# Tuning a nanobody against a restriction endonuclease S subunit

The starting design was a 126-residue nanobody, modelled against the helices and neighbouring loops of restriction endonuclease subunit S from Bacillota.

Target sequence, possibly a single domain: MSEVTTCFDNLRVPVTASDRVPGKIPYYGANGIQDYVSGYTHSGEFVLIAEDGANDLNDYPIQYVNGAIWVNNHAHVIAGYKEKLENKFLSYSLKTVKMSTFIVGSGRSKLNLKALLEIPISMPNHDEQCCIGKFIETIDKTITLHQ

Starting nanobody: QVQLVESGGGPVEAGGSLRLSCAASGRTFNILMMAWFRQAPGKEREFLSVLLWSDGRTSIADSVKGRFTMSRDPAKITVYLQMNGLKPEDTAVYYCAALGLGTGDDPYYYGLKLDWGQGTQVTVSS

Folding the sequences together gives this model.
């Protein structure tokens, strides 16, 4: 993964709930949106992956995002290189990974950045990646609507 | 990696019914879900229905809800599309798709594989 992704973890800013300024921008932690705030740390297309504090290692927290977001220090922020690794495909491929294999440390479970970037993702050509991403997105929207 | 063979298409009069089948073979143990799509001439491929292989749950697109239903035979690794109340607008090539885990040459690689059938023609005469 490291040769086809860019990491944006350096832009993350943790803010305690009492210090947050309310707004319309989603504030992300390890397991998804925790709040809505004013301002953003990142703007664009990204994949968010829990670093620590994942609620369920068997349903690992991974989000595809496109827009302005605020991200704290409990989720990694990555994106695939344009024309090399499509971000929806990346997010769904990571959901197939048994993350317990890559988790390090004793006590608190943590997926560090080095371990994340070493995950071996099979990469079909870019056009097939886009096709898979659209396929899954269409099906996920349909299933969500019927729950 | 997975081969998909659709069958059951053909000509049918408006108001009629057809049951399409899609049999999967090859490395079928990695299938996560199967789906039906259709493509009319000059149009983009349209999603119709999906079945999650783990528990058999299905979802049907609003455009065909109430007329089409999807089911499976897990022993034969086969899915079906029951189409009732057919209209000339349903004329299309109907495609089966399977999304599964890819097994590259290296056991340490993770990935997704999307396989399509060759399609079966459905023609609804007015």

Numbering is sequential along each chain and follows no antibody scheme. The nanobody's Met33, Ala35, Phe37, Ala97, Leu99 and Leu114 surrounded Phe135 on a target helix. In CDR3, Leu112 lay against target Tyr92, Thr96 and Ile132, while Tyr110 paired its backbone with target loop residues Pro120 and Ser122.

All structures and outcomes here were computed, not measured. Each mutant was built on the running best and compared with it, and only improvements were carried forward.

## 1. Positions 52 and 112

With lysine in place of Leu52 and phenylalanine in place of Leu112, predicted binding was greatly improved, and this became the running best. Phe112 kept leucine's contacts and added target Ser93 and Ile136, suggesting that the ring better filled the space between helices. In CDR2, position 52 shifted from target Ile143 to Ile139. Either substitution may have contributed.

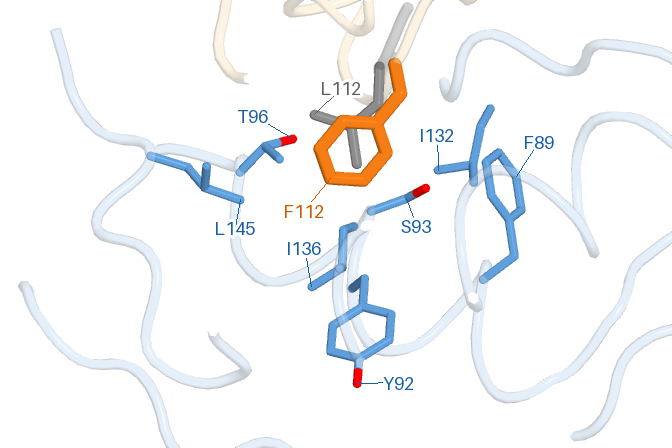
Phenylalanine (orange) in place of Leu112 (gray), with target residues including Tyr92, Ser93 and Ile136 in blue. Here and below, any dashes link polar atoms that lie close in one sampled model; some don't hold up in repeat predictions, and the text doesn't count them.

## 2. Positions 99, 110 and 111

Aspartate in place of Leu99, glycine in place of Tyr110 and proline in place of Gly111 made the modelled interaction much weaker. No reliable pose emerged. Leu99 had touched target Ile132, Phe135 and Ile136, a greasy setting probably hostile to charge, and glycine removed a ring that had rested on target Val97, Phe102 and Pro120.

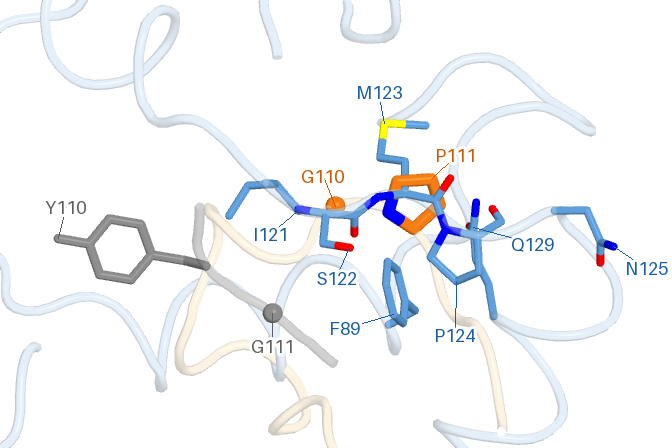
Glycine in place of Tyr110 and proline in place of Gly111, overlaid on the earlier pose near target Ile121, Ser122 and Pro124.

## 3. Positions 50, 52, 111 and 114

This mutant had phenylalanine in place of Val50, isoleucine in place of Lys52, threonine in place of Gly111 and alanine in place of Leu114. Predicted binding was sharply reduced, and placement became uncertain. Among several possible causes, alanine may have been too short to replace leucine against target Cys131, Ile132 and Phe135.

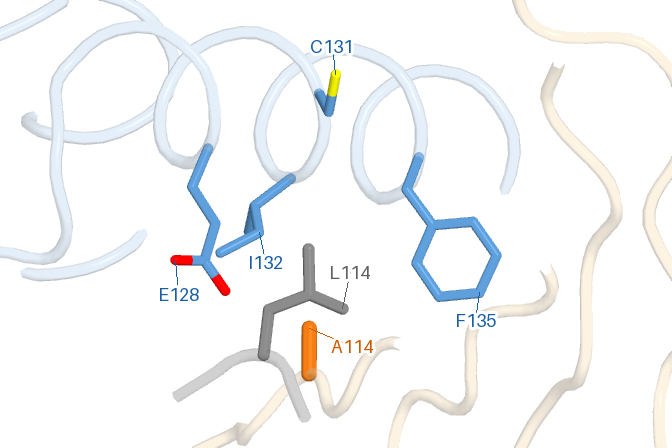
Alanine in place of Leu114, beside target Cys131, Ile132 and Phe135.

## 4. Positions 35, 57 and 112

With tyrosine in place of Ala35, tyrosine in place of Arg57 and leucine in place of Phe112, the modelled interaction got far weaker. Without a dependable pose, explanations were tentative: Tyr35 may have crowded target Phe135, where alanine had fitted, while position 112 lost its ring.

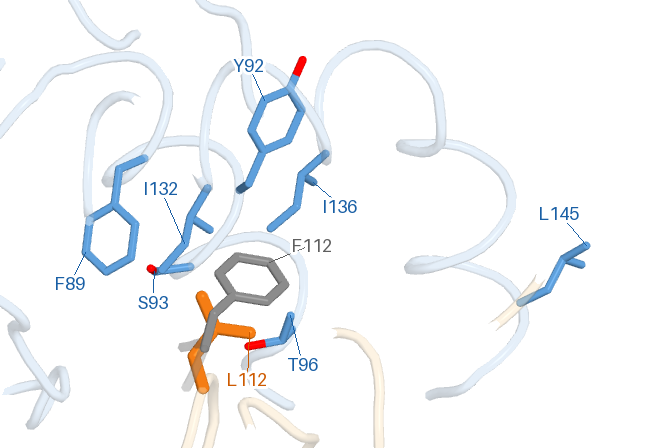
Leucine in place of Phe112, among target Tyr92, Thr96 and Ile132.

## 5. Position 109

Glutamine in place of Tyr109 left predicted binding essentially unchanged and was not kept. Glutamine still touched target Pro120 but no longer Ser122, while contacts appeared elsewhere, including a hydrogen bond from Trp116 to target Glu128. This aromatic ring seemed dispensable.

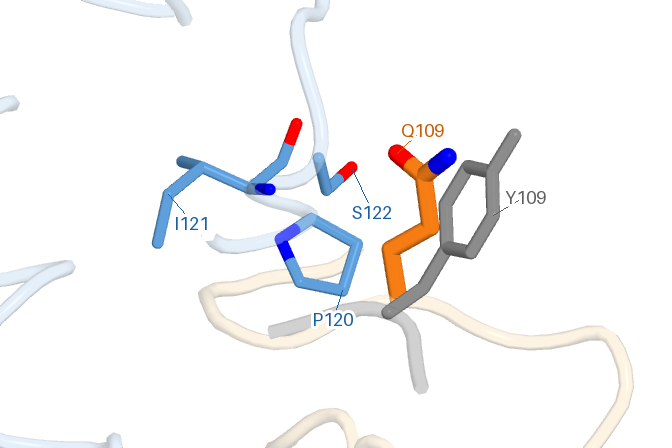
Glutamine in place of Tyr109, beside target Pro120, Ile121 and Ser122.

## 6. Positions 32, 33, 52 and 114

The substitutions were phenylalanine in place of Leu32, isoleucine in place of Met33, arginine in place of Lys52 and histidine in place of Leu114. Predicted binding was greatly reduced, with no convincing pose. Met33 and Leu114 had both contacted target Phe135, so branched isoleucine or polar histidine may have disturbed that hydrophobic cluster.

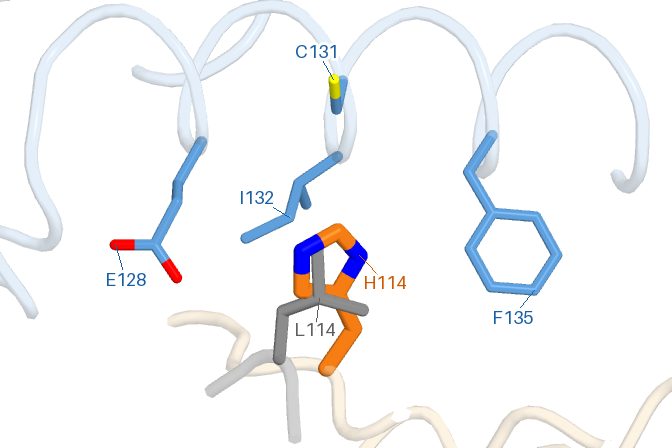
Histidine in place of Leu114, near target Glu128, Ile132 and Phe135.

## 7. Position 103

Serine in place of Thr103 made the modelled interaction stronger and was carried forward. Neither residue at this CDR3 position touched the target consistently. Framework Phe37 gained contact with target Cys131, but the contacts did not clearly explain the improvement.

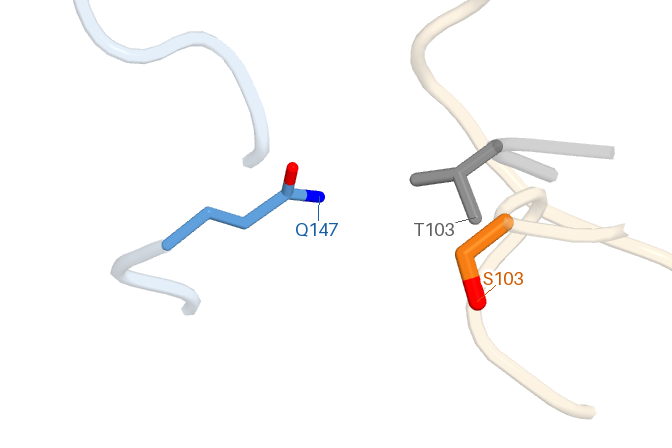
Serine in place of Thr103, with target Gln147.

## 8. Positions 52, 103, 105 and 112

This mutant combined serine in place of Lys52, threonine in place of Ser103, serine in place of Asp105 and leucine in place of Phe112. The modelled interaction got much weaker. In the running best, Lys52 and Arg57 had formed salt bridges with target Asp140, and both vanished. Leucine also missed target Ser93, Ile136 and Leu145, which phenylalanine had reached. Lost charge pairing and lost packing were both plausible causes.

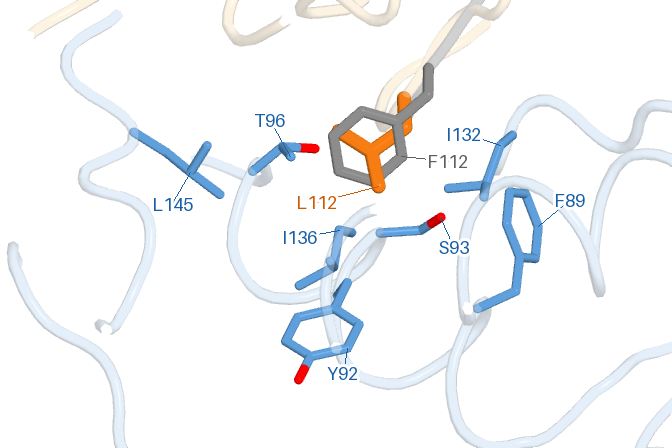
Leucine in place of Phe112, with target Ser93, Ile136 and Leu145.

## 9. Positions 102, 104, 109 and 114

With proline in place of both Gly102 and Gly104, glutamine in place of Tyr109 and phenylalanine in place of Leu114, predicted binding was improved. All four were kept. Phe114 met the same target residues as leucine, Gln109 formed a backbone hydrogen bond with target Pro120, and Tyr108 gained target Pro120 and Ile121, although Phe47 and Leu99 lost contacts. The prolines had little or no contact with the target but may have stiffened CDR3. No single substitution could be credited.

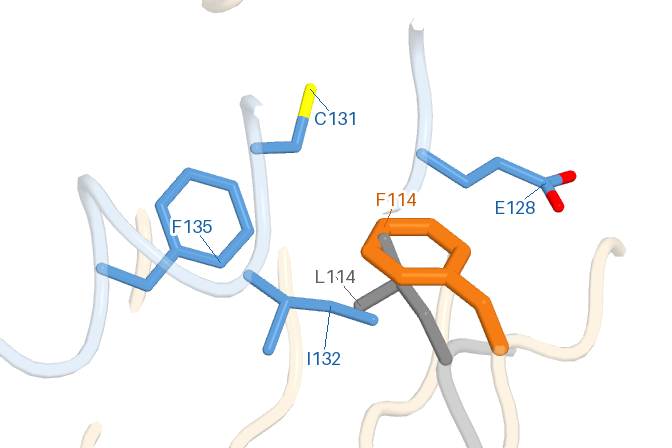
Phenylalanine in place of Leu114, against target Glu128, Cys131, Ile132 and Phe135.

## 10. Positions 57, 108, 110 and 111

Phenylalanine in place of both Arg57 and Tyr108, with serine in place of both Tyr110 and Gly111, sharply reduced predicted binding. The nanobody could not be placed confidently. Serine probably could not cover the hydrophobic surface beneath Tyr110, and Phe57 lacked arginine's means of hydrogen bonding to the backbone of target Ile139.

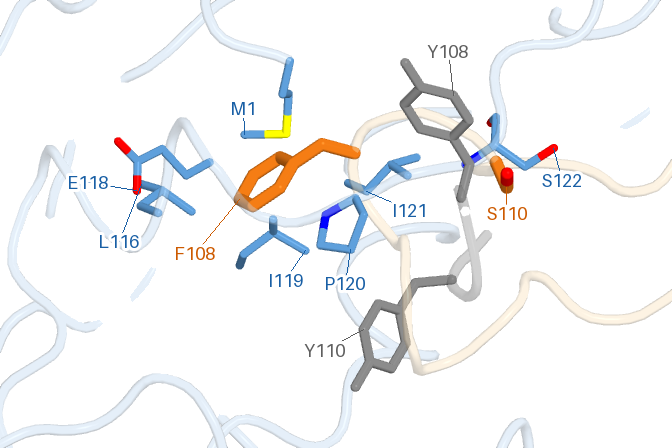
Serine in place of Tyr110 and phenylalanine in place of Tyr108, overlaid on the earlier pose near target Pro120, Ile121 and Ser122.

## 11. Positions 53, 100 and 108

Leucine in place of Trp53, serine in place of Gly100 and phenylalanine in place of Tyr108 made the modelled interaction stronger, giving a new running best. Phe108 retained target Pro120, Ile121 and Ser122, so the hydroxyl seemed unnecessary. Positions 53 and 100 made no lasting contact before or after. Phe114 newly reached target Pro124, but the source of the gain remained unclear.

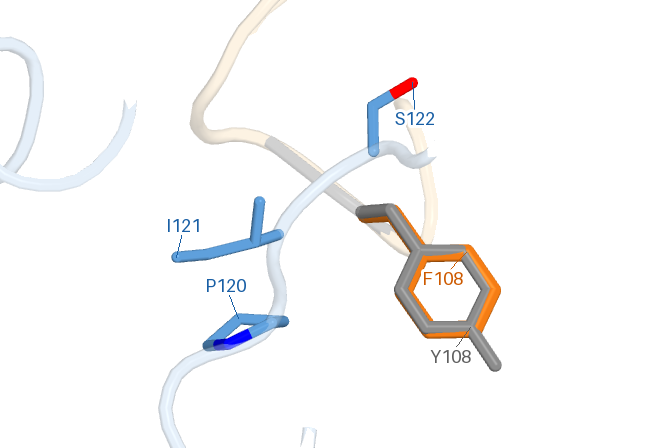
Phenylalanine in place of Tyr108, along target Pro120, Ile121 and Ser122.

## 12. Position 101

With glycine in place of Leu101, predicted binding was greatly reduced. Leucine had only grazed target Thr96, so its direct contact explained little. However, Gln109 and Phe112 lost their backbone hydrogen bonds to the target loop, and Phe112 left target Phe89. Leu101 may therefore have supported the shape of CDR3.

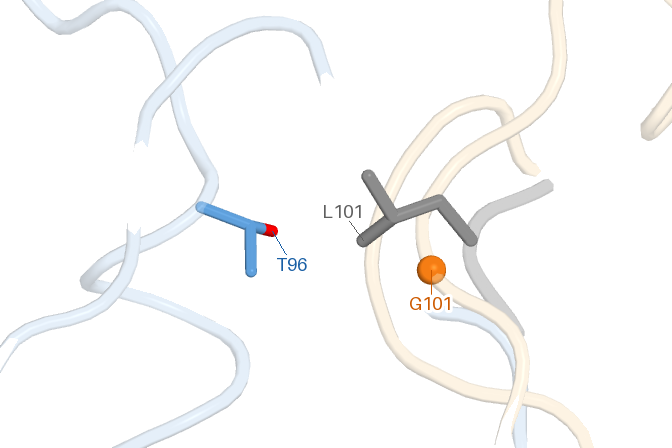
Glycine in place of Leu101, near target Thr96.

## 13. Positions 57, 110, 113 and 114

This mutant carried leucine in place of Arg57, arginine in place of Tyr110, proline in place of Lys113 and leucine in place of Phe114. The modelled interaction became far weaker, leaving no trustworthy pose. Arginine may have suited target Val97 and Phe102 poorly, and proline could have distorted the backbone beside the nanobody's Phe112.

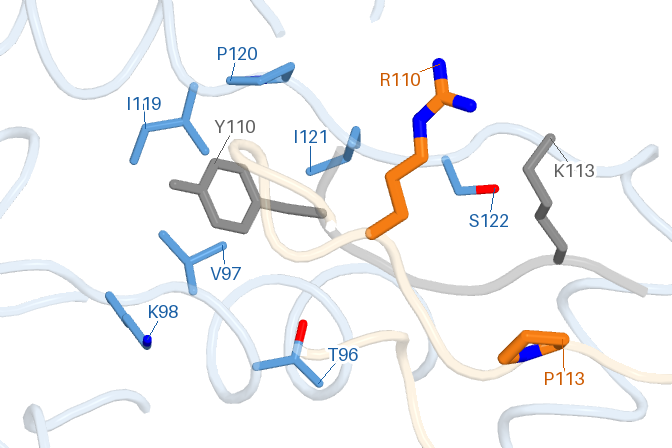
Arginine in place of Tyr110 and proline in place of Lys113, near target Val97, Pro120 and Ser122.

## 14. Positions 52, 111 and 114

With arginine in place of Lys52, tyrosine in place of Gly111 and methionine in place of Phe114, predicted binding was much reduced and the pose unresolved. The Gly111 backbone had hydrogen bonded to target Thr96, perhaps leaving no room for a side chain, though that substitution was not isolated.

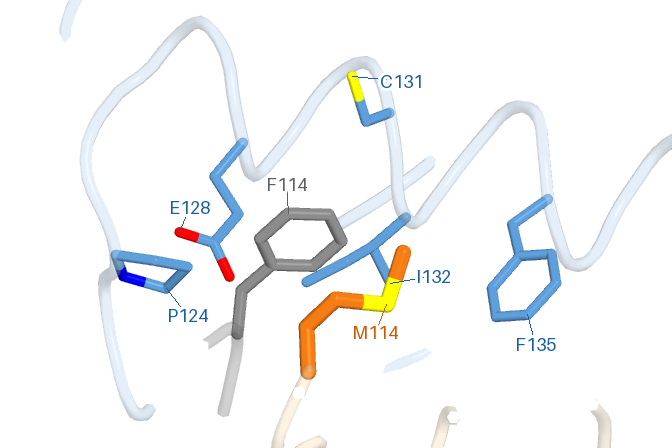
Methionine in place of Phe114, near target Pro124, Ile132 and Phe135.

## 15. Positions 52, 112 and 113

Glutamate in place of Lys52, serine in place of Phe112 and arginine in place of Lys113 left the modelled interaction much weaker, with no reliable placement. Small, polar serine presumably left phenylalanine's hydrophobic pocket unfilled, and glutamate may have been repelled by target Asp140.

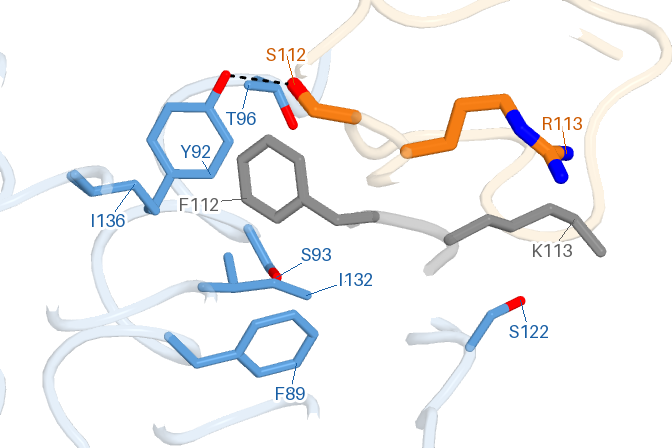
Serine in place of Phe112 and arginine in place of Lys113, near target Phe89, Tyr92 and Ser122.

## 16. Position 114

Valine in place of Phe114 reduced predicted binding. The ring had spanned target Pro124, Glu128, Cys131, Ile132 and Phe135, whereas valine reached only Ile132. Nanobody contacts also shifted toward target Thr138. Hydrophobic character was apparently insufficient without reach.

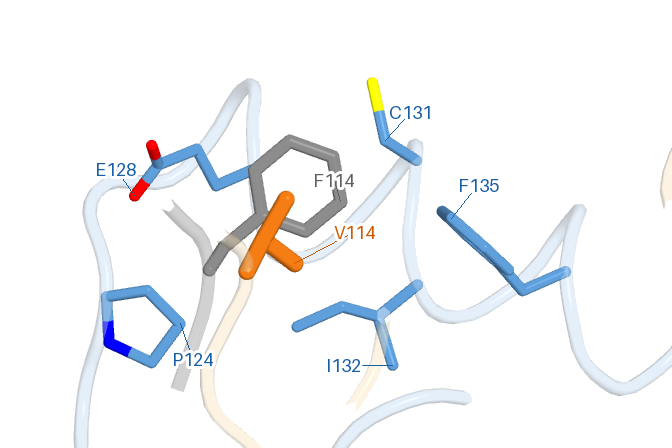
Valine in place of Phe114, with target Pro124, Ile132 and Phe135.

## 17. Position 102

With serine in place of Pro102, the modelled interaction got weaker. Both residues merely brushed target Ser122, but Phe108 lost target Ile121 and Ser122, and Gln109 lost its backbone bond to target Pro120. Proline's rigidity may have held those CDR3 residues in position.

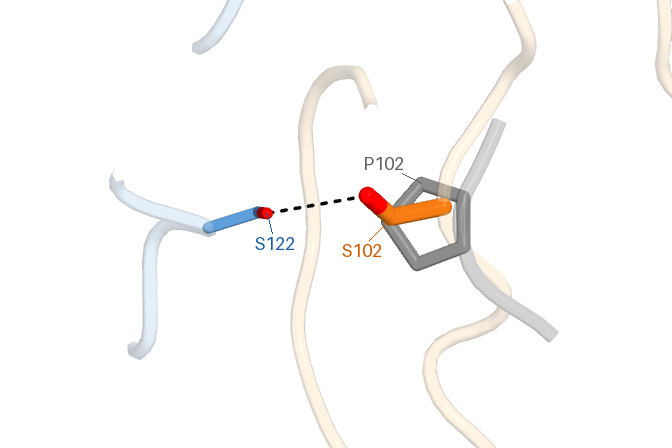
Serine in place of Pro102, near target Ser122.

## 18. Position 112

Methionine in place of Phe112 greatly reduced predicted binding. It kept target Tyr92, Thr96, Ile132 and Ile136 but lost Phe89, Ser93 and the backbone bond to Ser122. The nanobody's Phe114 also lost contacts. This lone substitution suggested that the pocket preferred a broad, rigid ring to a flexible chain.

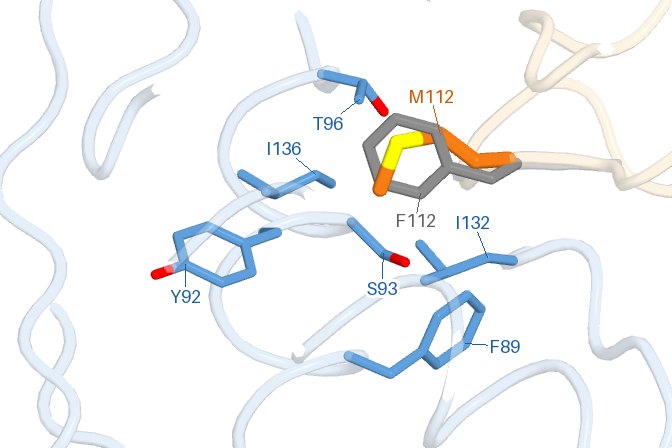
Methionine in place of Phe112, among target Phe89, Tyr92, Ser93 and Ile136.

## What the predictions favored

Mutant 11 was the overall best, with a confident modelled interface and predicted binding far stronger than the start. It had acquired Lys52, Leu53, Ser100, Pro102, Ser103, Pro104, Phe108, Gln109, Phe112 and Phe114.

Final nanobody: QVQLVESGGGPVEAGGSLRLSCAASGRTFNILMMAWFRQAPGKEREFLSVLKLSDGRTSIADSVKGRFTMSRDPAKITVYLQMNGLKPEDTAVYYCAALSLPSPDDPFQYGFKFDWGQGTQVTVSS

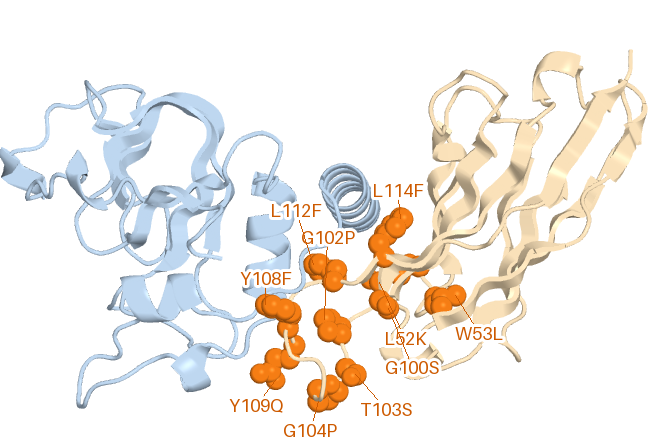
The final complex, with the target pale blue, the nanobody pale orange and side chains that differ from the start as orange spheres.

The predictions favored a binder with large aromatic side chains in CDR3: Phe112 between the target helices bearing Tyr92 and Ile136, and Phe114 across target Pro124, Ile132 and Phe135. Phe108 and Tyr110 covered the target loop around Pro120, alongside backbone hydrogen bonds, while position 109 tolerated glutamine. The nanobody's Met33, Ala35, Phe37, Phe47 and Val50 formed a hydrophobic surround for target Phe135, and its Leu101 and Pro102 appeared to support CDR3.

The predictions argued against methionine at binder position 112, valine at 114, glycine at 101 and serine at 102. Every mutant replacing Tyr110 or Gly111 also fared much worse, although always alongside other substitutions.